# Substitutions in a minibinder against DsrT

The target was DsrT, a dissimilatory sulfite reductase system component from unclassified Terriglobia.

Target sequence: MQNLAQKRAAILEEWLERTLATYPSQTAGFFRNQKDRFRNPVGSTLKEGLATLLDEITGEMDLEKTRPAMESLVRMRAVQDFTAAQATSFVFALRQILNESSEGGCPAAWQTRIDSIALLAFDLYTKCREEIYQIKARAHRREVYVWERMSHRG

Starting binder: RKEEIIEDFKIRFKVLLEFIEEQIEEYKEKIKKIEEDADEDEDEEEIEEKVEEILIKSFMESMPLLIAFFAEFFNKLEEAEDEDDDEEEEEE

Predicted structure:
């Protein structure tokens, strides 16, 4: 019988693969395979974030660990031209992986935690997109202001 | 087609730089507080370790954003080149 520790590596590998599916295969390969965190900060961020989330979902569910991990993952995806579903769907992939990996399916307690993490992802993604929108709006207002000042100097 | 993609990414890149700058400002405030809270008799090496940890964290939160952004950009340029080639062949 395998325990969670033996299944952990396989679960994380599958979860990473599904998360990387939004990228072209060559790019996904680099993000998956380059181990040096300074040469591959994307891959490092994904691996560390997913590992933290899995450990907390199956363990203590410490928000002080899950929030920063989710924030790192979501901010990276928010700067890309993904749909909201593409940016956050990786959370739901875990439920499927755990159901396939667990005899008798994913425990109900873990499913509730996955739901909570999905809501957190939605909140953080929305916050990130709102911040990006406000930056765009401020940049536009600065351009209009400069133009108005130049127009009045004559 | 490719000109539109490039122009869009130029605009988004300016926004991305401001987004990253705002993230970095949070870390600059943390470093400032550590240095302000330090007494003269506090261990200088311990203070330097705290600052180094924050700088590494700032790097690990900023660089993935840049790399993910440019990965998308080059992918979209490649897709546009394939579409332009196919459209040109079909019209001929």
């Amino acid at each position: 019988m395998q325990n969670l520790a033996q299944k952990r590596a396989a679960i994380l590998e599958e979860w990473l693969e599904r998360t990387l599916a939004t990228y072209p295969s060559q790019t996904a390969g680099f993000f998956r395979n380059q181990k040096d965190r300074f040469r591959n900060p994307v891959g490092s961020t994904l691996k560390e974030g997913l590992a933290t989330l899995l450990d907390e979902i199956t363990g203590e569910m410490d928000l002080e660990k899950t929030r920063p991990a989710m924030e790192s993952l979501v901010r990276m995806r928010a700067v890309q031209d993904f749909t909201a579903a593409q940016a956050t769907s990786f959370v739901f992939a875990l439920r499927q992986i755990l159901n396939e990996s667990s005899e008798g399916g994913c425990p109900a307690a873990w499913q509730t935690r996955i739901d909570s993490i999905a809501l957190l992802a939605f909140d953080l993604y929305t916050k990130c997109r709102e911040e990006i929108y406000q930056i765009k709006a401020r940049a536009h207002r600065r351009e209009v202001y400069v133009w108005e000042r130049m127009s009045h100097r004559g | 087609r490719k000109e539109e993609i490039i122009e869009d990414f130029k605009i988004r890149f300016k926004v991305l730089l401001e987004f990253i700058e705002e993230q970095i400002e949070e870390y600059k405030e943390k470093i400032k507080k550590i240095e302000e809270d330090a007494d003269e008799d506090e261990d200088e090496e311990e203070i330097e370790e705290k600052v180094e940890e924050i700088l590494i964290k700032s790097f690990m939160e900023s660089m993935p954003l840049l790399i993910a952004f440019f990965a998308e950009f080059f992918n979209k340029l490649e897709e546009a080149e394939d579409e332009d080639d196919d459209e040109e062949e079909e019209e001929e």

All structures and binding changes described here were computed predictions, not laboratory measurements.

## 1. A68W/E72Q

Binder Ala68 and Glu72 both touched target Gln80, and Glu72 hydrogen-bonded to the backbone of target Asp81. Predicted affinity decreased sharply, so the starting design remained the current lead. The variant could not be placed reliably; tryptophan may have been too bulky, though Gln72 could also have contributed.

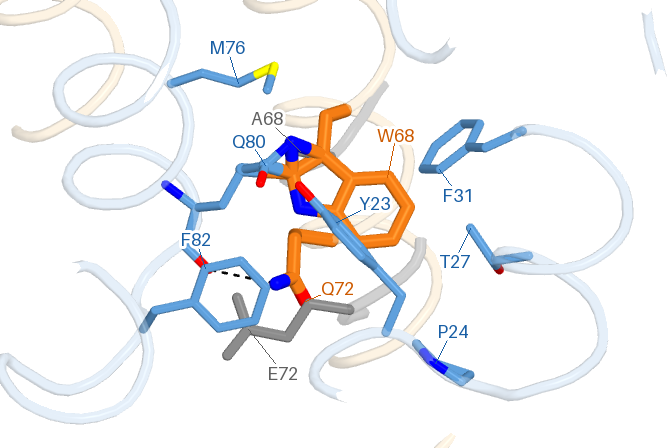
A68W/E72Q near target Phe31, Met76 and Gln80, with old side chains gray, new ones orange and target residues blue. In every panel, a dashed line is a polar contact in that particular model; the text goes by what most predictions agree on, which may be fewer bonds.

## 2. D8K/F59V

Binder Asp8 had no steady partner, while Phe59 lay against target Phe38. The variant outperformed the start in silico and became the current lead. Neither new residue made a steady contact. Elsewhere, binder Phe19 gained target Cys128, but packing on target Phe31, Phe38 and Pro41 diminished, so the contacts did not readily explain the improvement.

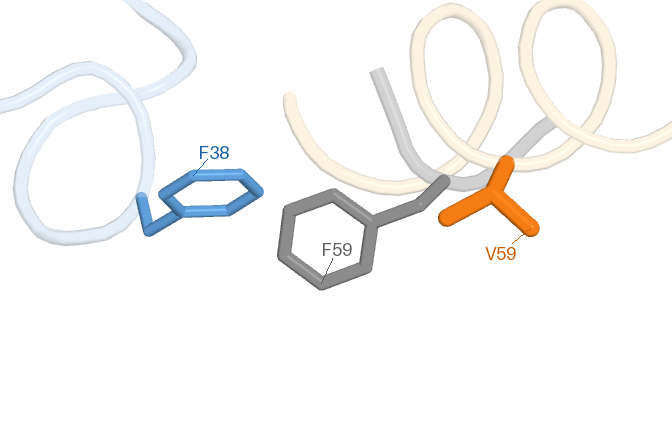
F59V beside target Phe38.

## 3. V15T/M60I/M63D

Binder Val15 rested on target Ile135 and Lys136, Met60 grazed target Arg37 and Thr45, and Met63 covered target Pro41. The combination was predicted to be very harmful and was dropped. No dependable complex emerged, perhaps because threonine and aspartate brought polar groups to nonpolar contacts.

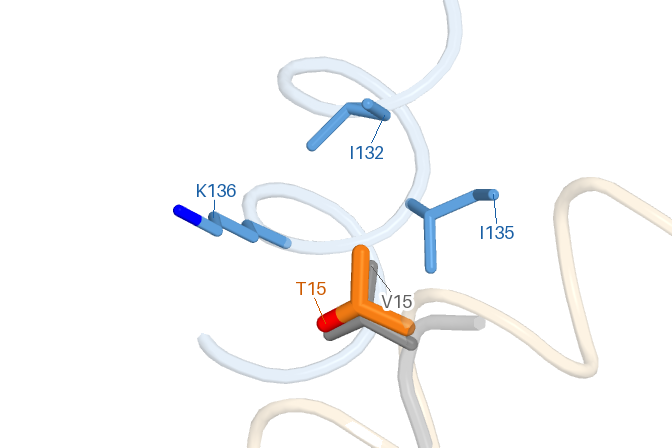
V15T, overlaid on the earlier pose, near target Ile132, Ile135 and Lys136.

## 4. E61T

Binder Glu61 only brushed target Ser72. Threonine was predicted to weaken binding and was not kept. It touched Ser72 just as lightly, leaving the decline unexplained.

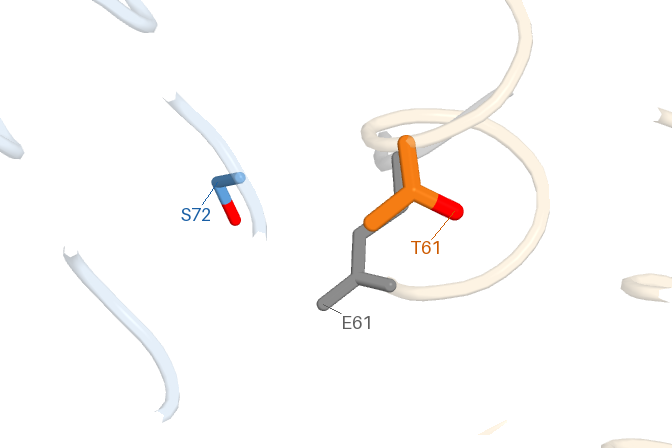
E61T beside target Ser72.

## 5. E72A

Binder Glu72 hydrogen-bonded to the backbone of target Asp81, despite the nearness of their negative charges. The variant was far inferior by the score, and glutamate stayed. Ala72 made no steady contact, although binder Met60 picked up target Phe38. The glutamate's hydrogen bond and packing probably outweighed any repulsion.

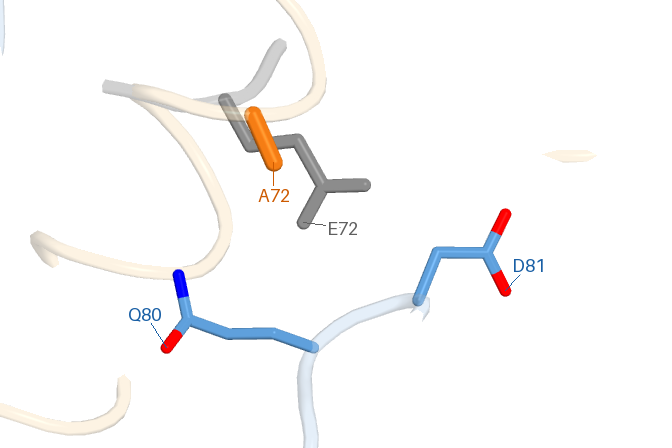
E72A near target Gln80 and Asp81.

## 6. P64F/E72A

Binder Pro64 sat among target Pro41, Val42, Thr45 and Met76, while Glu72 engaged target Asp81. The pair greatly underperformed the current lead in silico and was discarded. Its binding mode was uncertain. Since E72A was already damaging alone, the effect of phenylalanine could not be separated.

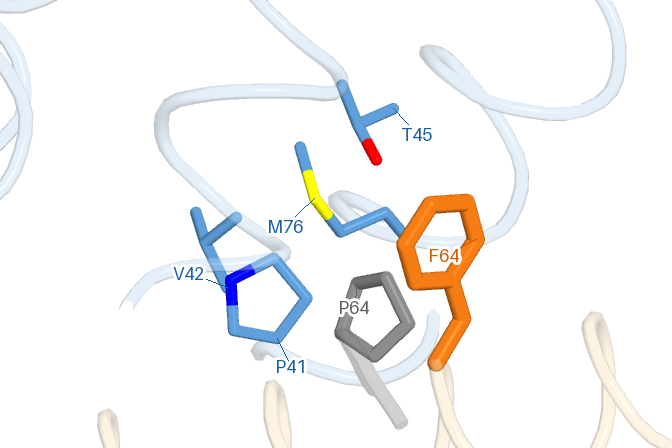
P64F among target Pro41, Val42, Thr45 and Met76.

## 7. E18D/L65F/A71L

Binder Glu18 formed salt bridges with target Arg138 and Arg142, Leu65 contacted target Met76 and Val79, and Ala71 skimmed target Thr27 and Phe31. Predicted affinity fell steeply, leaving the current lead unchanged. There was no reliable arrangement to inspect, but aspartate may have been too short for the bridges, or phenylalanine too large for its site.

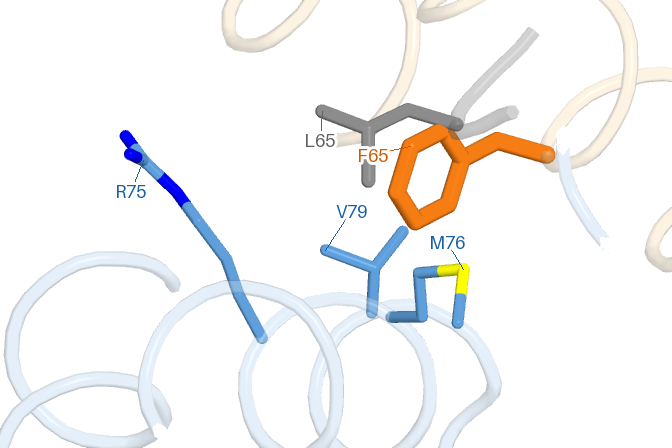
L65F near target Arg75, Met76 and Val79.

## 8. F19M/A68S/A71V

Binder Phe19 nestled among target Arg75, Val79, Cys128, Glu131, Ile132 and Ile135. Binder Ala68 met target Gln80, and Ala71 scarcely reached target Thr27 and Phe31. The substitutions were predicted to weaken binding greatly and were rejected. Ser68 added a backbone hydrogen bond to Gln80 and Val71 packed more closely, but Met19 lost Arg75 and Cys128. Losing the broad aromatic ring plausibly cost more than those gains repaid.

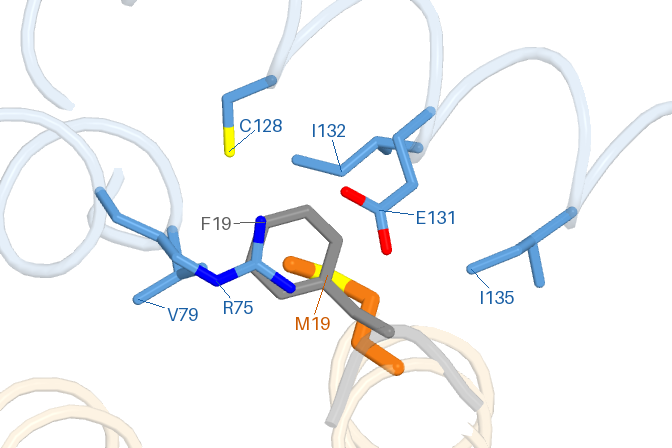
F19M among target Arg75, Val79, Cys128 and Ile132.

## 9. E18Y/Q23N/N75Y

Binder Glu18 paired with target Arg138 and Arg142, while Gln23 and Asn75 hydrogen-bonded to target Arg75 and Thr27, respectively. This variant scored far below the current lead and was set aside. Its placement was doubtful, possibly because all these polar links were disturbed at once.

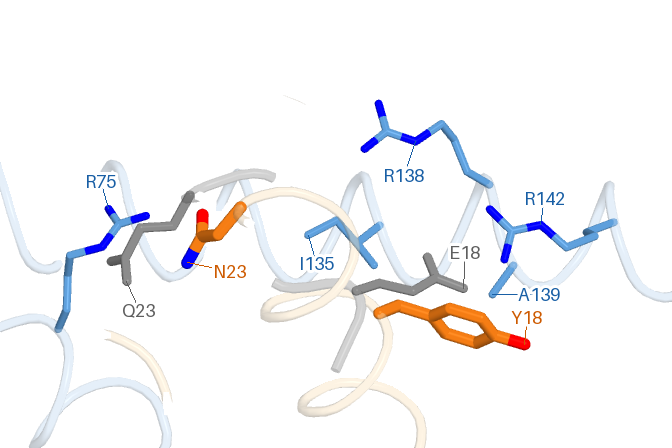
E18Y/Q23N near target Arg75, Arg138 and Arg142.

## 10. Q23T/M60L/E72Y

Binder Gln23 and Glu72 hydrogen-bonded to target Arg75 and Asp81, respectively, and Met60 lightly touched target Arg37 and Thr45. A large decrease in predicted affinity ruled the variant out. No trustworthy complex was obtained. Losing Glu72 was a likely contributor, given variant 5.

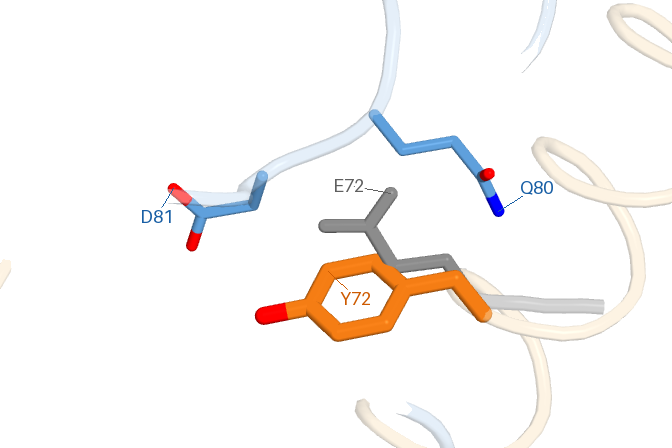
E72Y, overlaid on the earlier pose, near target Gln80 and Asp81.

## 11. L65I/I67K

Binder Leu65 leaned on target Met76 and Val79, and Ile67 on target Pro41 and Val42. The pair was predicted to be highly harmful and was not retained. The docking was unresolved, but a charged lysine would be expected to suit that nonpolar patch poorly.

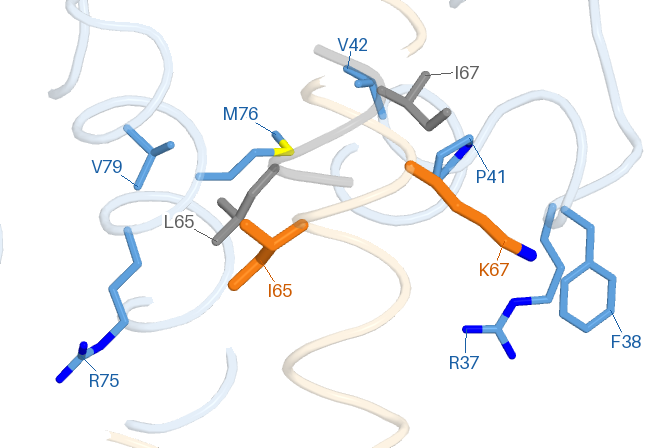
L65I/I67K near target Pro41, Val42, Met76 and Val79.

## 12. E61K/L65Y

Binder Glu61 grazed target Ser72, and Leu65 lay against target Met76 and Val79. In silico, the variant underperformed by a wide margin, and the current lead stood. No convincing pose was found. Either the charge reversal or the larger, hydroxyl-bearing ring could have been responsible.

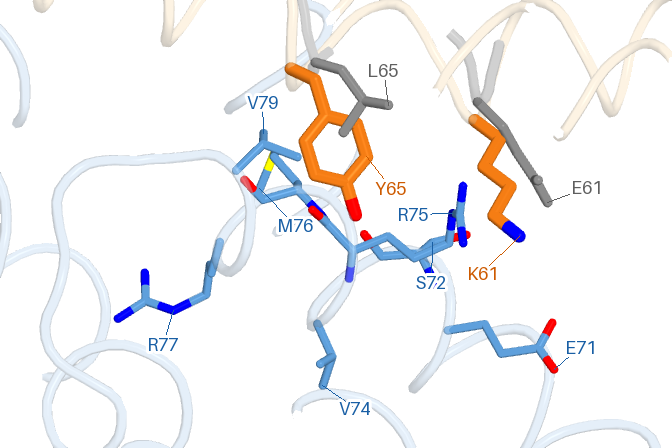
E61K/L65Y, overlaid on the earlier pose, near target Ser72, Arg75, Met76 and Val79.

## 13. V15G/Q23M/I67T

Binder Val15 touched target Ile135 and Lys136, Gln23 hydrogen-bonded to target Arg75, and Ile67 covered target Pro41 and Val42. Binding was predicted to weaken severely, so none of the substitutions was kept. The geometry was uncertain; the changes probably sacrificed both nonpolar packing and a hydrogen bond, and glycine tends to destabilize helices.

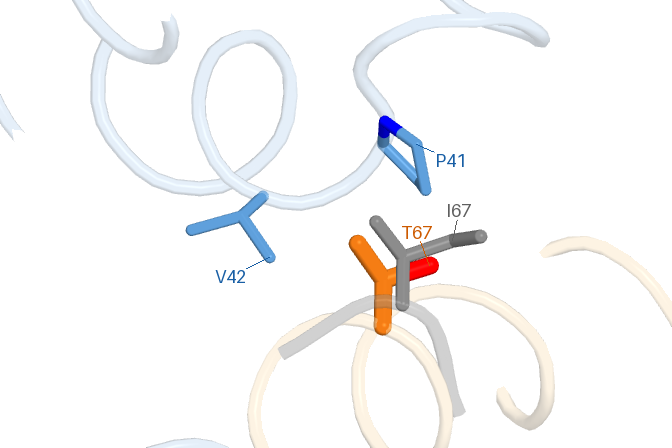
I67T beside target Pro41 and Val42.

## 14. R12I/V15I/M63P

Binder Arg12 hydrogen-bonded to the backbone of target Val79, Val15 contacted target Ile135 and Lys136, and Met63 met target Pro41. Far inferior by the score, this variant was also dropped. It lacked a dependable pose. Isoleucine cannot reproduce arginine's side-chain hydrogen bond, and a second proline beside binder Pro64 may have distorted the helix.

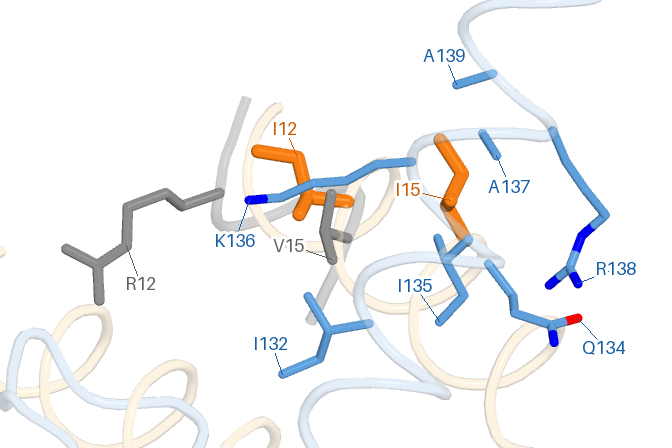
R12I/V15I, overlaid on the earlier pose, with target Ile132, Ile135 and Lys136.

## 15. A71F

Binder Ala71 made only glancing contact with target Thr27 and Phe31. Phenylalanine was predicted to strengthen binding, and the variant became the current lead. The ring packed against target Thr27, Phe30 and Phe31, apparently covering an aromatic patch that a methyl group could hardly reach. Leucine and valine had been tried here only alongside other substitutions, which may have masked a benefit.

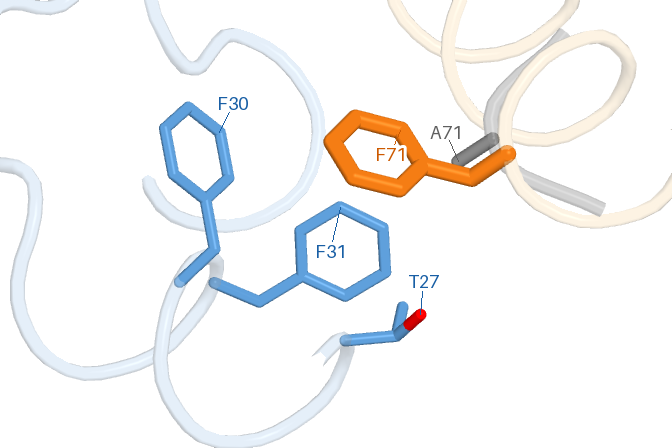
A71F beside target Thr27, Phe30 and Phe31.

## 16. E22L/E26Q/P64A

Binder Glu22 touched target Ile135 and formed a salt bridge with target Arg138, but lay near the like-charged target Glu131. Binder Glu26 had no steady partner, and Pro64 contacted target Pro41, Val42, Thr45 and Met76. Predicted affinity increased, and all three substitutions were kept.

Leu22 and Gln26 touched the target only lightly, and Ala64 retained Pro41 and Val42. Binder Phe19 gained a backbone hydrogen bond to target Arg75, Met60 and Glu61 settled against target Pro41 and Ser72, respectively, and Leu65 lost target Val79. Reduced repulsion or a more regular helix without proline might explain the gain, but no substitution was isolated.

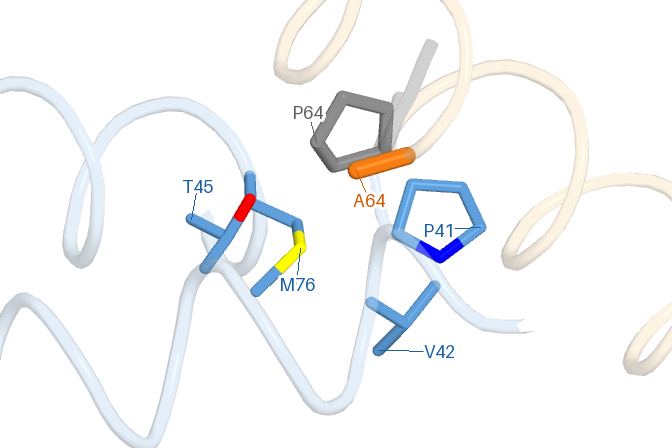
P64A near target Pro41, Val42, Thr45 and Met76.

## The final design and what the predictions favor

The best design was variant 16, which carried D8K/E22L/E26Q/F59V/P64A/A71F and far outperformed the start in silico.

Final binder: RKEEIIEKFKIRFKVLLEFIELQIEQYKEKIKKIEEDADEDEDEEEIEEKVEEILIKSVMESMALLIAFFFEFFNKLEEAEDEDDDEEEEEE

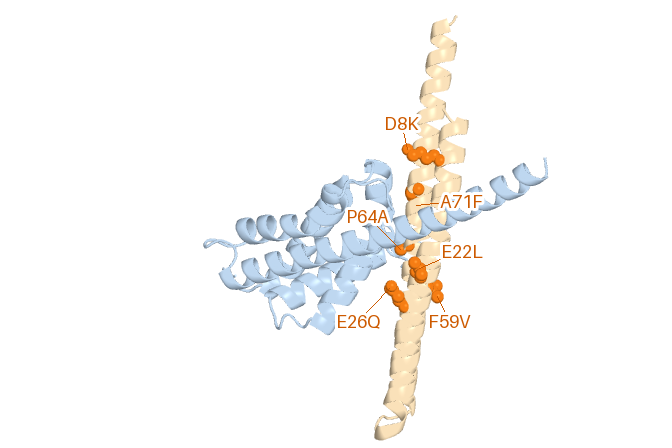
The final complex, with the target pale blue, the binder pale orange and side chains that differ from the start as orange spheres.

On the binder's first helix, the predictions favor nonpolar Val15, Leu16 and aromatic Phe19 against the target surface around Val79, Ile132 and Ile135. On the second, they favor nonpolar residues at 60, 63, 65 and 67 against target Pro41, Val42 and Met76, with small ones at 64 and 68. A phenyl ring at 71 suits target Phe30 and Phe31.

The favored polar links join binder Glu18 to target Arg138 and Arg142, Gln23 to target Arg75, Glu61 to target Ser72, and Asn75 to target Thr27. Binder Arg12 and Glu72 reach the target backbone at Val79 and Asp81, respectively.

Single substitutions support Phe71, Glu61 and especially Glu72, despite its like-charged neighbor. The combined variants argue more tentatively against charges at binder positions 63 and 67, large rings at 65 and 68, and removal of the ring at 19.